User: How does a small binder cover exposed aromatic and aliphatic side chains while also satisfying the charged groups and backbone beside them? That is the problem at this site on an RNA-binding S4 domain-containing protein.

Target: MRVDLFLKKLGILKRKETKEASIFLENKKIKPSHRLKGGELLKILTGESEIELEVIEIPPGNVKKKEREKYVRIIKRKRITSKENRDEFLKWVFGD

Starting minibinder, 87 residues: SEERARRERIERDFAAATRLLLSRVMEKLRSGAIPPKIKGENGAKSPMTLEDIAQLVSDQLQIMFVRPDAQLDEVDRSVDEKIRQLQ

Structure prediction before any mutation:
Amino acid sequence: MRVDLFLKKLGILKRKETKEASIFLENKKIKPSHRLKGGELLKILTGESEIELEVIEIPPGNVKKKEREKYVRIIKRKRITSKENRDEFLKWVFGD
Amino acid sequence: SEERARRERIERDFAAATRLLLSRVMEKLRSGAIPPKIKGENGAKSPMTLEDIAQLVSDQLQIMFVRPDAQLDEVDRSVDEKIRQLQ
Repeated sequence: MRVDLFLKKLGILKRKETKEASIFLENKKIKPSHRLKGGELLKILTGESEIELEVIEIPPGNVKKKEREKYVRIIKRKRITSKENRDEFLKWVFGD
Repeated sequence: SEERARRERIERDFAAATRLLLSRVMEKLRSGAIPPKIKGENGAKSPMTLEDIAQLVSDQLQIMFVRPDAQLDEVDRSVDEKIRQLQ
């Protein structure tokens, strides 16, 4: 199953977030089309959140909300400062 | 192993980038440089407070640890030059 579809089906990312999210497997950026096997540790950066999760199993099809914990374990979910604000901050810190 | 060597290089570079970031923030604060305005939750822009700066430092360091290679291209050059100047 593609990682972008996995994250969508399990409600990890909203529709608007799937195109803008950066997905990392073992600290290497992967494409949204990357196919998951099960057991992976993923880090996801959205514009406003950092999410760390474990892929337990690949679901056979659609997933009901009450069954999501069978397939994914959320290790960490933290709001972060928006990308716009982080970029302005960095311009100030390292700019002249 | 090759993977271990790469991780050690990344951790060393992250520690150096952390020191540089904190040093530059402290320099900006001591010099009285005007902080930029940032958007709050309501979309209104207001000047960064010290609390905002602390949160931005924390978030930037967290992001650099997650994405050591992807976001540092422009910062890497500047950081490498500044690290050499500090040595």

Reply: The binder's first helix and the following loop cover target F89, W92, V93 and F94, while its second helix runs past target I80, T81 and R86. Every structure and binding outcome here comes from prediction, with nothing measured.

User: What does I to V at position 63 of the binder do in the first round?

Reply: I63, in the second helix, rests against target I80 and R86. Predicted binding is stronger, and this becomes the running best. Valine keeps only the R86 contact, while binder D69 gains a salt bridge to target K76 but nears the like-charged E50. The smaller side chain may let the helix settle differently.

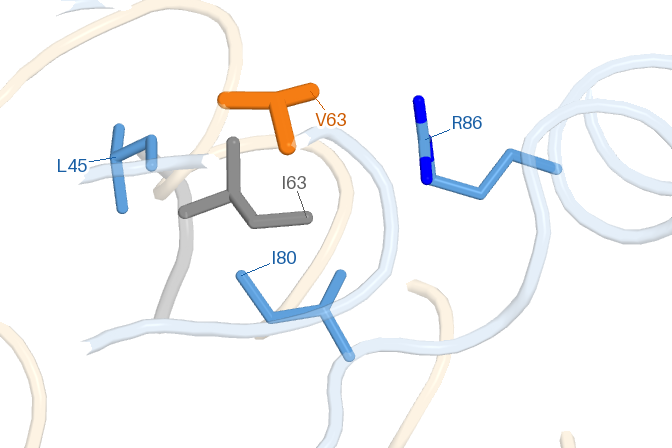
I to V at position 63, with the old side chain gray, the new one orange, and target L45, I80 and R86 blue. Here and below, any dashes link polar atoms that lie close in one sampled model; a bond that most other predictions lack is treated as absent in the text.

User: Building on that, what about I to V at position 38, E to R at position 41 and A to L at position 54?

Reply: I38 touches target N85, E41 grazes target R79, and A54 has no steady partner. Predicted binding is reduced, so the set is dropped. V38 still meets N85, but R41 puts a positive charge near R79, and contacts with target F24, W92 and V93 thin out. Repulsion is plausible, though no replacement is isolated.

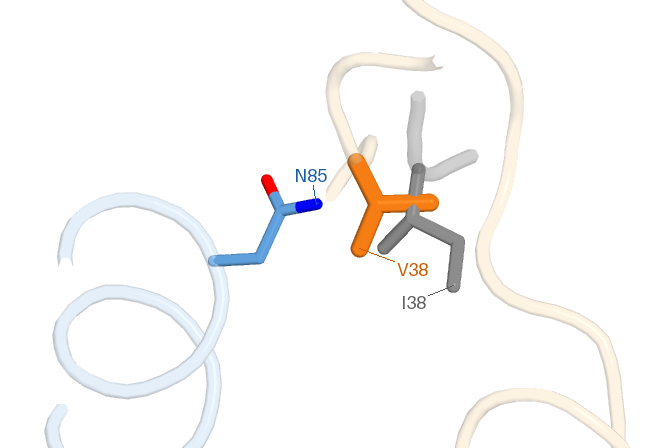
I to V at position 38, beside target N85.

User: And Q to Y at position 55, D to Y at position 59 and D to Q at position 69?

Reply: Q55 brushes target K78 and T81, D59 touches target I80 and hydrogen-bonds to T81, and D69 forms salt bridges with target K43 and K76. The combination is predicted to be very harmful. No reliable bound arrangement emerges, so blaming added bulk or lost polar pairing is conjecture.

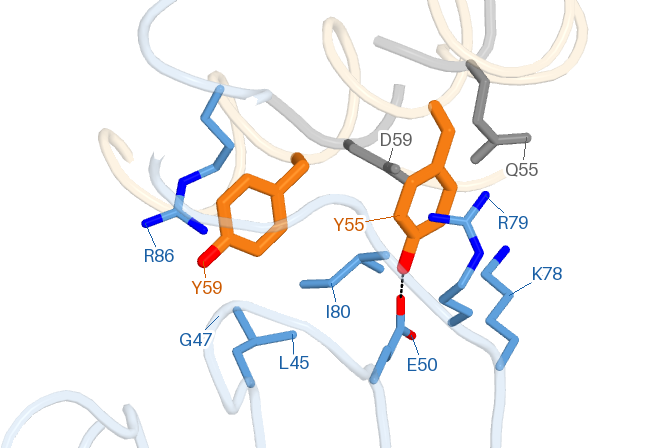
D to Y at position 59 and Q to Y at position 55, near target K78, I80 and R86.

User: What happens with R to V at position 24?

Reply: R24, in the first helix, lies across target V93 and F94 and hydrogen-bonds to the V93 backbone. Predicted binding is weaker. Valine retains only nonpolar contact with V93, and several neighboring contacts disappear. It is probably too short to reach F94.

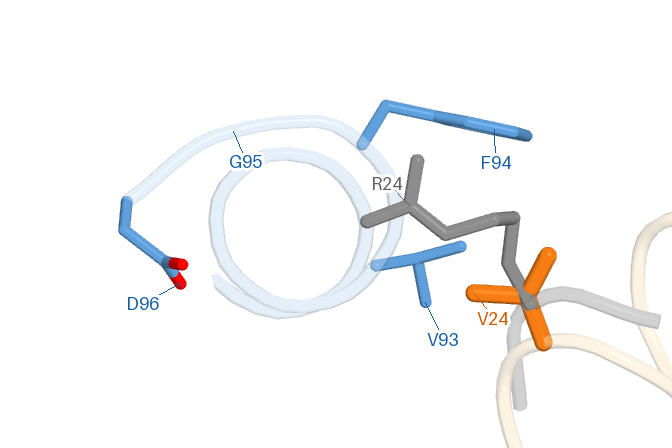
R to V at position 24, with target V93 and F94.

User: How does P to A at position 35 fare?

Reply: This loop proline sits against target W92. Predicted binding is much weaker, and the binder cannot be placed with confidence. Proline's ring may both cover the tryptophan and hold the loop in shape.

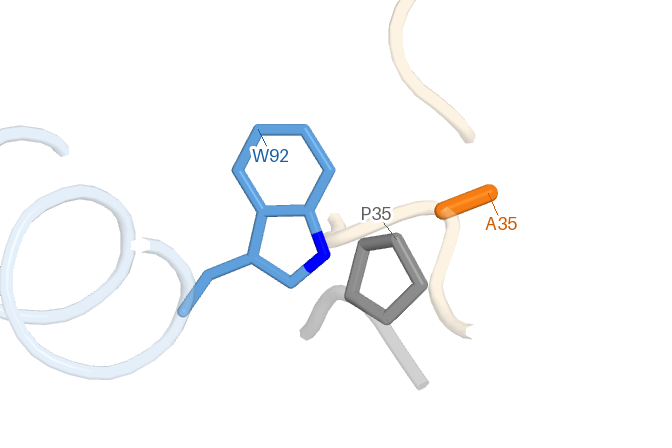
P to A at position 35, beside target W92.

User: What about K to Y at position 28, A to M at position 33 and K to H at position 39?

Reply: K28 hydrogen-bonds to the backbone of target W92 and G95, A33 touches W92, and K39 pairs with target E84 and bonds through its backbone to N85. Predicted binding is greatly reduced. Larger residues might crowd W92, but there is no trustworthy complex to show it.

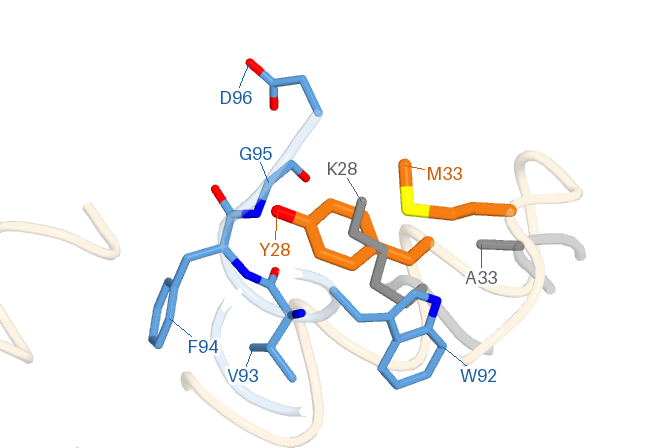
K to Y at position 28 and A to M at position 33, overlaid on the earlier pose near target W92 and V93.

User: What does D to E at position 59 do?

Reply: D59 contacts target I80 and hydrogen-bonds to both the backbone and side chain of T81. This replacement is predicted to be very harmful, leaving no dependable pose. Since the charge is conserved, the extra methylene probably misplaces the carboxylate.

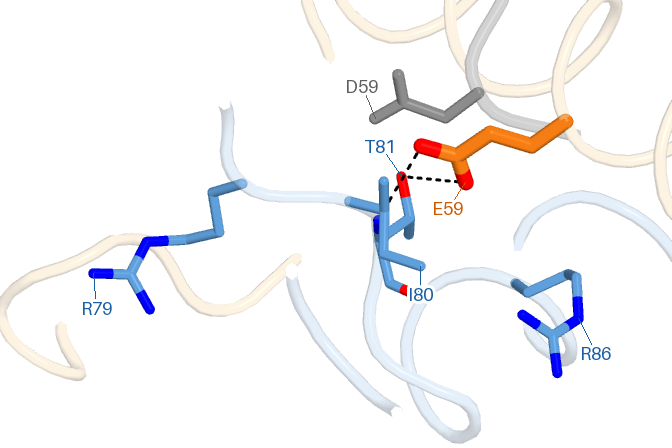
D to E at position 59, with target I80, T81 and R86.

User: Next, T to A at position 18, I to V at position 38 and P to Y at position 68?

Reply: Only I38 has a steady partner, target N85. Predicted binding is much stronger, and all three join the running best. V38 keeps that contact, while A18 and Y68 make no lasting ones. Binder Q62 leaves target E50 for L45 and the backbone of T46 and S49. Removing a helical proline may reposition the second helix, but the credit belongs to the set.

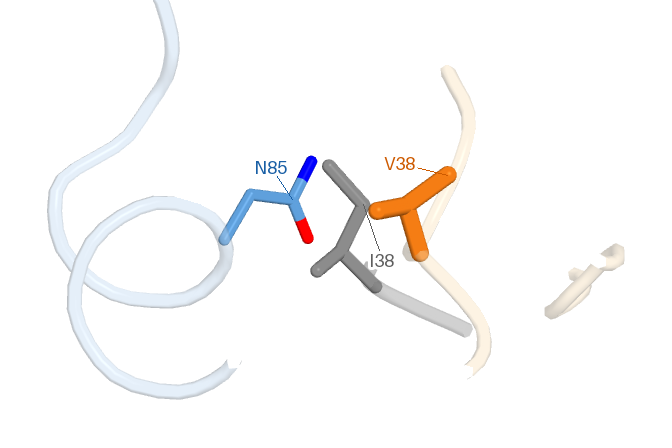
I to V at position 38 beside target N85, with the old binder overlaid on the new pose.

User: From there, what about I to W at position 34, P to F at position 36 and D to M at position 59?

Reply: The I34 backbone bonds to target W92, P36 leans on that tryptophan, and D59 bonds to target T81. Predicted binding is far weaker. W34 only skims W92, F36 grazes target E88, and M59 touches target I80 and R86 without the T81 bonds. Either the disturbed loop or those missing bonds could be responsible.

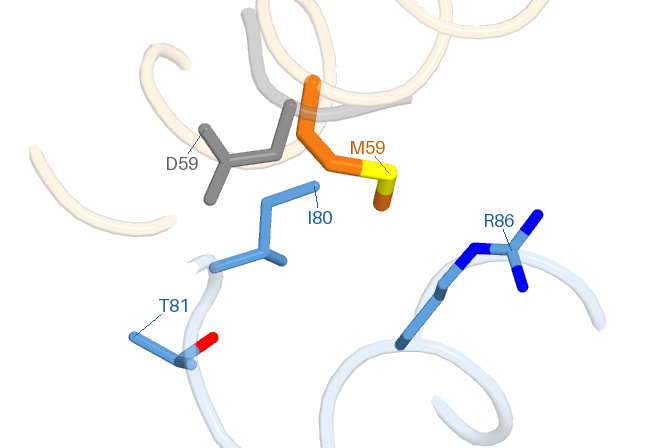
D to M at position 59, near target I80, T81 and R86.

User: And L to I at position 20, D to S at position 59 and R to G at position 67?

Reply: L20 contacts target F94, D59 bonds to target T81, and R67 forms a salt bridge with target E20. Together they are predicted to be very harmful to replace in this way. I20 still meets F94 and S59 preserves the hydrogen bonds, but G67 loses E20. Lost charges or a helix loosened by glycine could explain it.

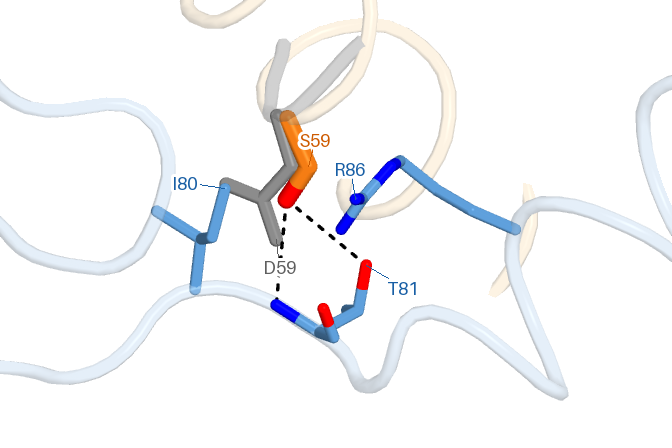
D to S at position 59, with target I80, T81 and R86.

User: What does V to I at position 63 do now?

Reply: V63 now touches target G47. Predicted binding is essentially unchanged, and valine stays. Isoleucine adds target I80 and R86, while binder L56 loses target N85. Valine's earlier advantage seems to depend on the surrounding design.

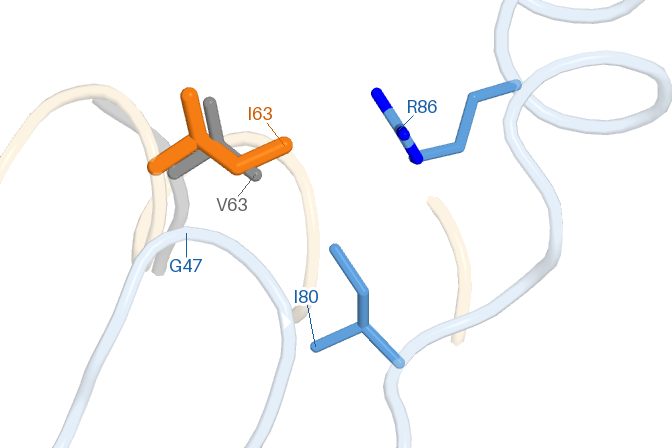
V to I at position 63, among target G47, I80 and R86.

User: How about L to W at position 56?

Reply: L56, in the second helix, nestles among target T81, N85, R86 and F89. With tryptophan, predicted binding is reduced. It gives up R86, and binder V57 loses F89, suggesting that the large ring fits this space less well.

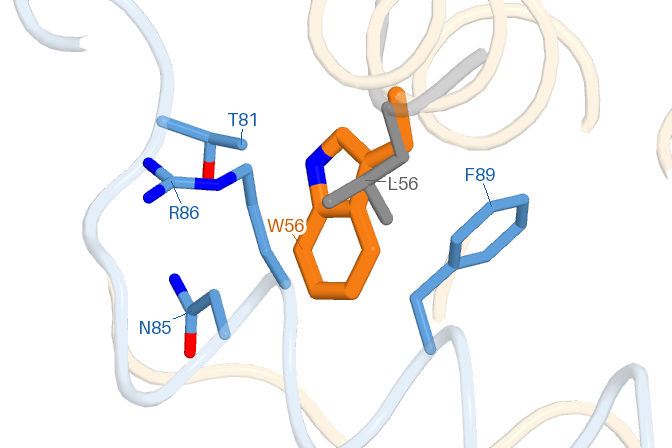
L to W at position 56, among target T81, N85, R86 and F89.

User: What comes of D to A at position 59?

Reply: D59 lies against target I80 and T81, hydrogen-bonding to the latter. Predicted binding is sharply reduced. Alanine touches both residues but cannot make those bonds, and new contacts nearby do not compensate. This argues that a precisely placed carboxylate matters here.

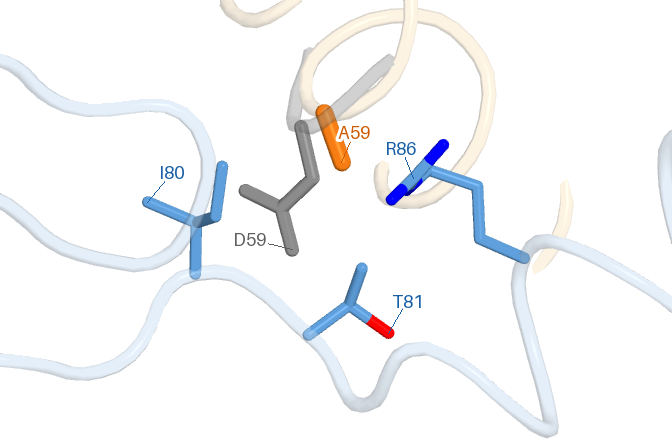
D to A at position 59, beside target I80, T81 and R86.

User: And V to Q at position 63?

Reply: Valine's partner is target G47. Predicted binding is much weaker. Glutamine adds hydrogen bonds to target R86 and the G47 backbone, and the shifts elsewhere match those with isoleucine, so contacts do not explain the loss. Stripping water from the amide may cost more than its bonds return.

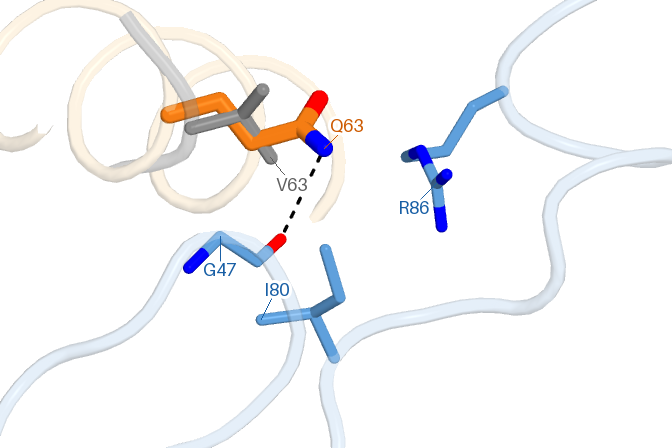
V to Q at position 63, with target G47, I80 and R86.

User: What about L to V at position 29?

Reply: L29, in the first helix, hardly reaches target W92. The replacement is predicted to be harmless, though it is not kept. Valine also just brushes W92, so there is probably little to lose.

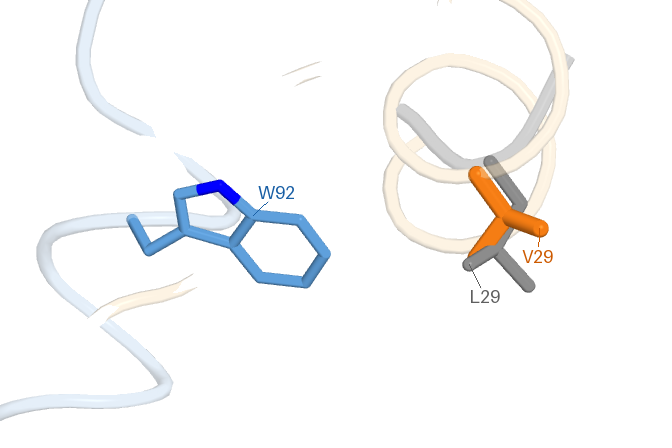
L to V at position 29, near target W92.

User: How does R to M at position 24 turn out?

Reply: R24 covers target V93 and F94 and now bonds to the backbone of V93 and G95. Predicted binding is about the same, and arginine stays. Methionine loses the hydrogen bonds but keeps F94. Given valine's result in an earlier design, reaching that ring appears more important than charge.

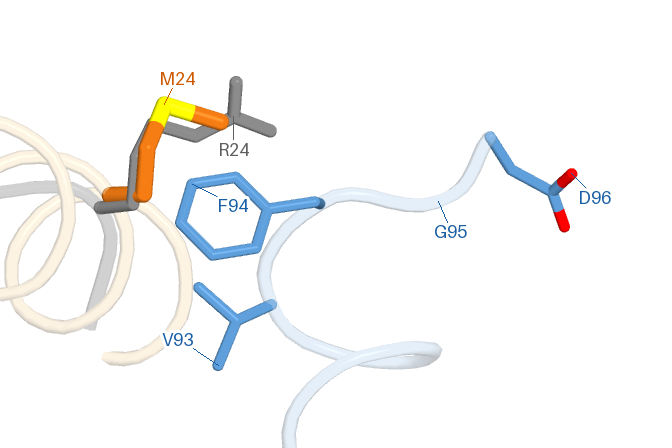
R to M at position 24, with target V93, F94 and G95.

User: What about I to F at position 34, Q to N at position 60 and V to A at position 63?

Reply: The I34 backbone bonds to target W92, while Q60 and V63 touch target L90 and G47 respectively. This round is predicted to be harmful. F34 keeps the bond and N60 adds target R86, but A63 makes only glancing contact and binder A33 loses W92. Looser packing may be responsible, with no single culprit identified.

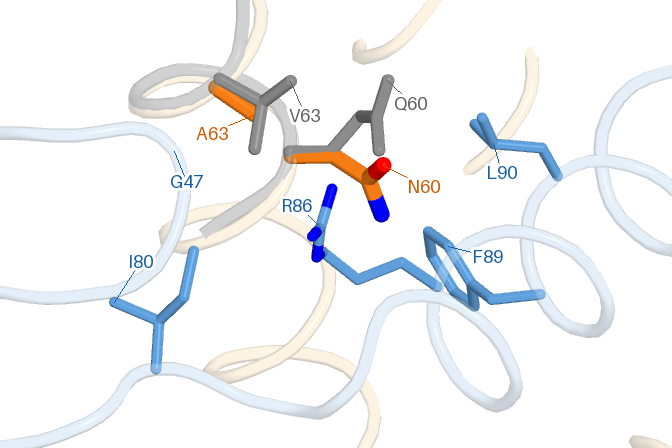
Q to N at position 60 and V to A at position 63, near target G47, R86 and L90.

User: And K to I at position 28?

Reply: K28 lies along target W92 and V93 and bonds to the backbone of W92 and G95. Predicted binding barely moves, so lysine remains. Isoleucine lacks those bonds but still touches W92, which binder M48 now also reaches. Nonpolar cover may be enough here.

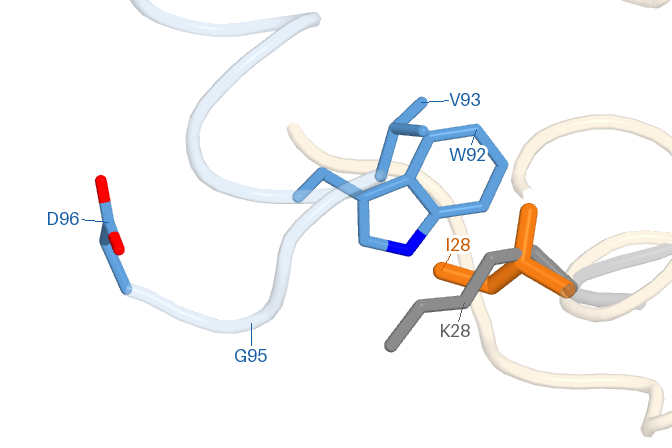
K to I at position 28, with target W92, V93 and G95.

User: What does Q to E at position 62 do?

Reply: Q62 touches target L45 and hydrogen-bonds to the backbone of T46 and S49. Predicted binding is far weaker. Glutamate instead pairs with target K76 beside the negative E50, and binder F65 loses target S22 and F24. Losing the amide's hydrogen-bond donor probably dislodges this stretch of helix.

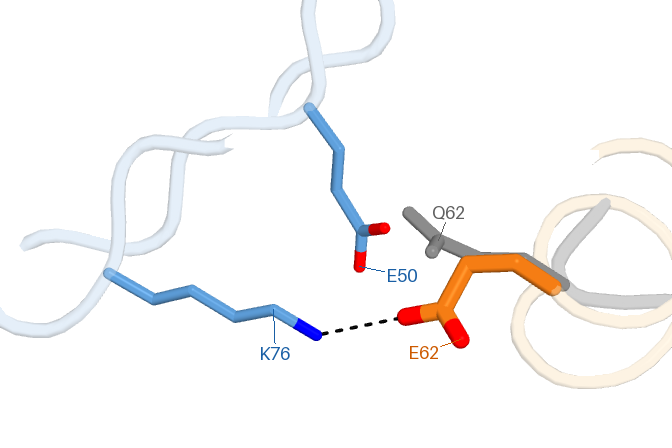
Q to E at position 62 near target E50 and K76, with the old binder overlaid on the new pose.

User: Which design comes out best overall?

Reply: The running best from round eight, whose predicted binding is much stronger than the starting design's. It carries T to A at position 18, I to V at positions 38 and 63, and P to Y at position 68.

Its sequence: SEERARRERIERDFAAAARLLLSRVMEKLRSGAIPPKVKGENGAKSPMTLEDIAQLVSDQLQVMFVRYDAQLDEVDRSVDEKIRQLQ

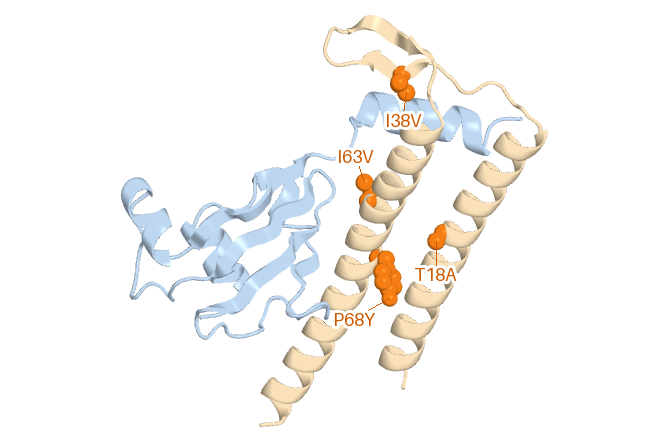
The whole final complex, with the target pale blue, the binder pale orange, and side chains that differ from the start as orange spheres.

User: So what does this target want from a binder?

Reply: The predictions favor nonpolar cover for the target's aromatic helix: binder P35 against W92, a long side chain such as arginine or methionine at position 24 reaching F94, and leucine at 56 beside F89. Binder positions 28 and 29 tolerate the aliphatic alternatives tried.

Along the binder's second helix, they favor aspartate at 59 for target T81, glutamine at 62 for the backbone of target T46 and S49, and valine or isoleucine at 63. Binder A18, V38 and Y68 are favored as a group.

They argue against shortening the side chain at 24 to valine, trading P35 for alanine, or putting tryptophan at 56 or glutamine at 63. Above all, they favor keeping D59 and Q62, where even the closely related glutamate greatly weakens predicted binding.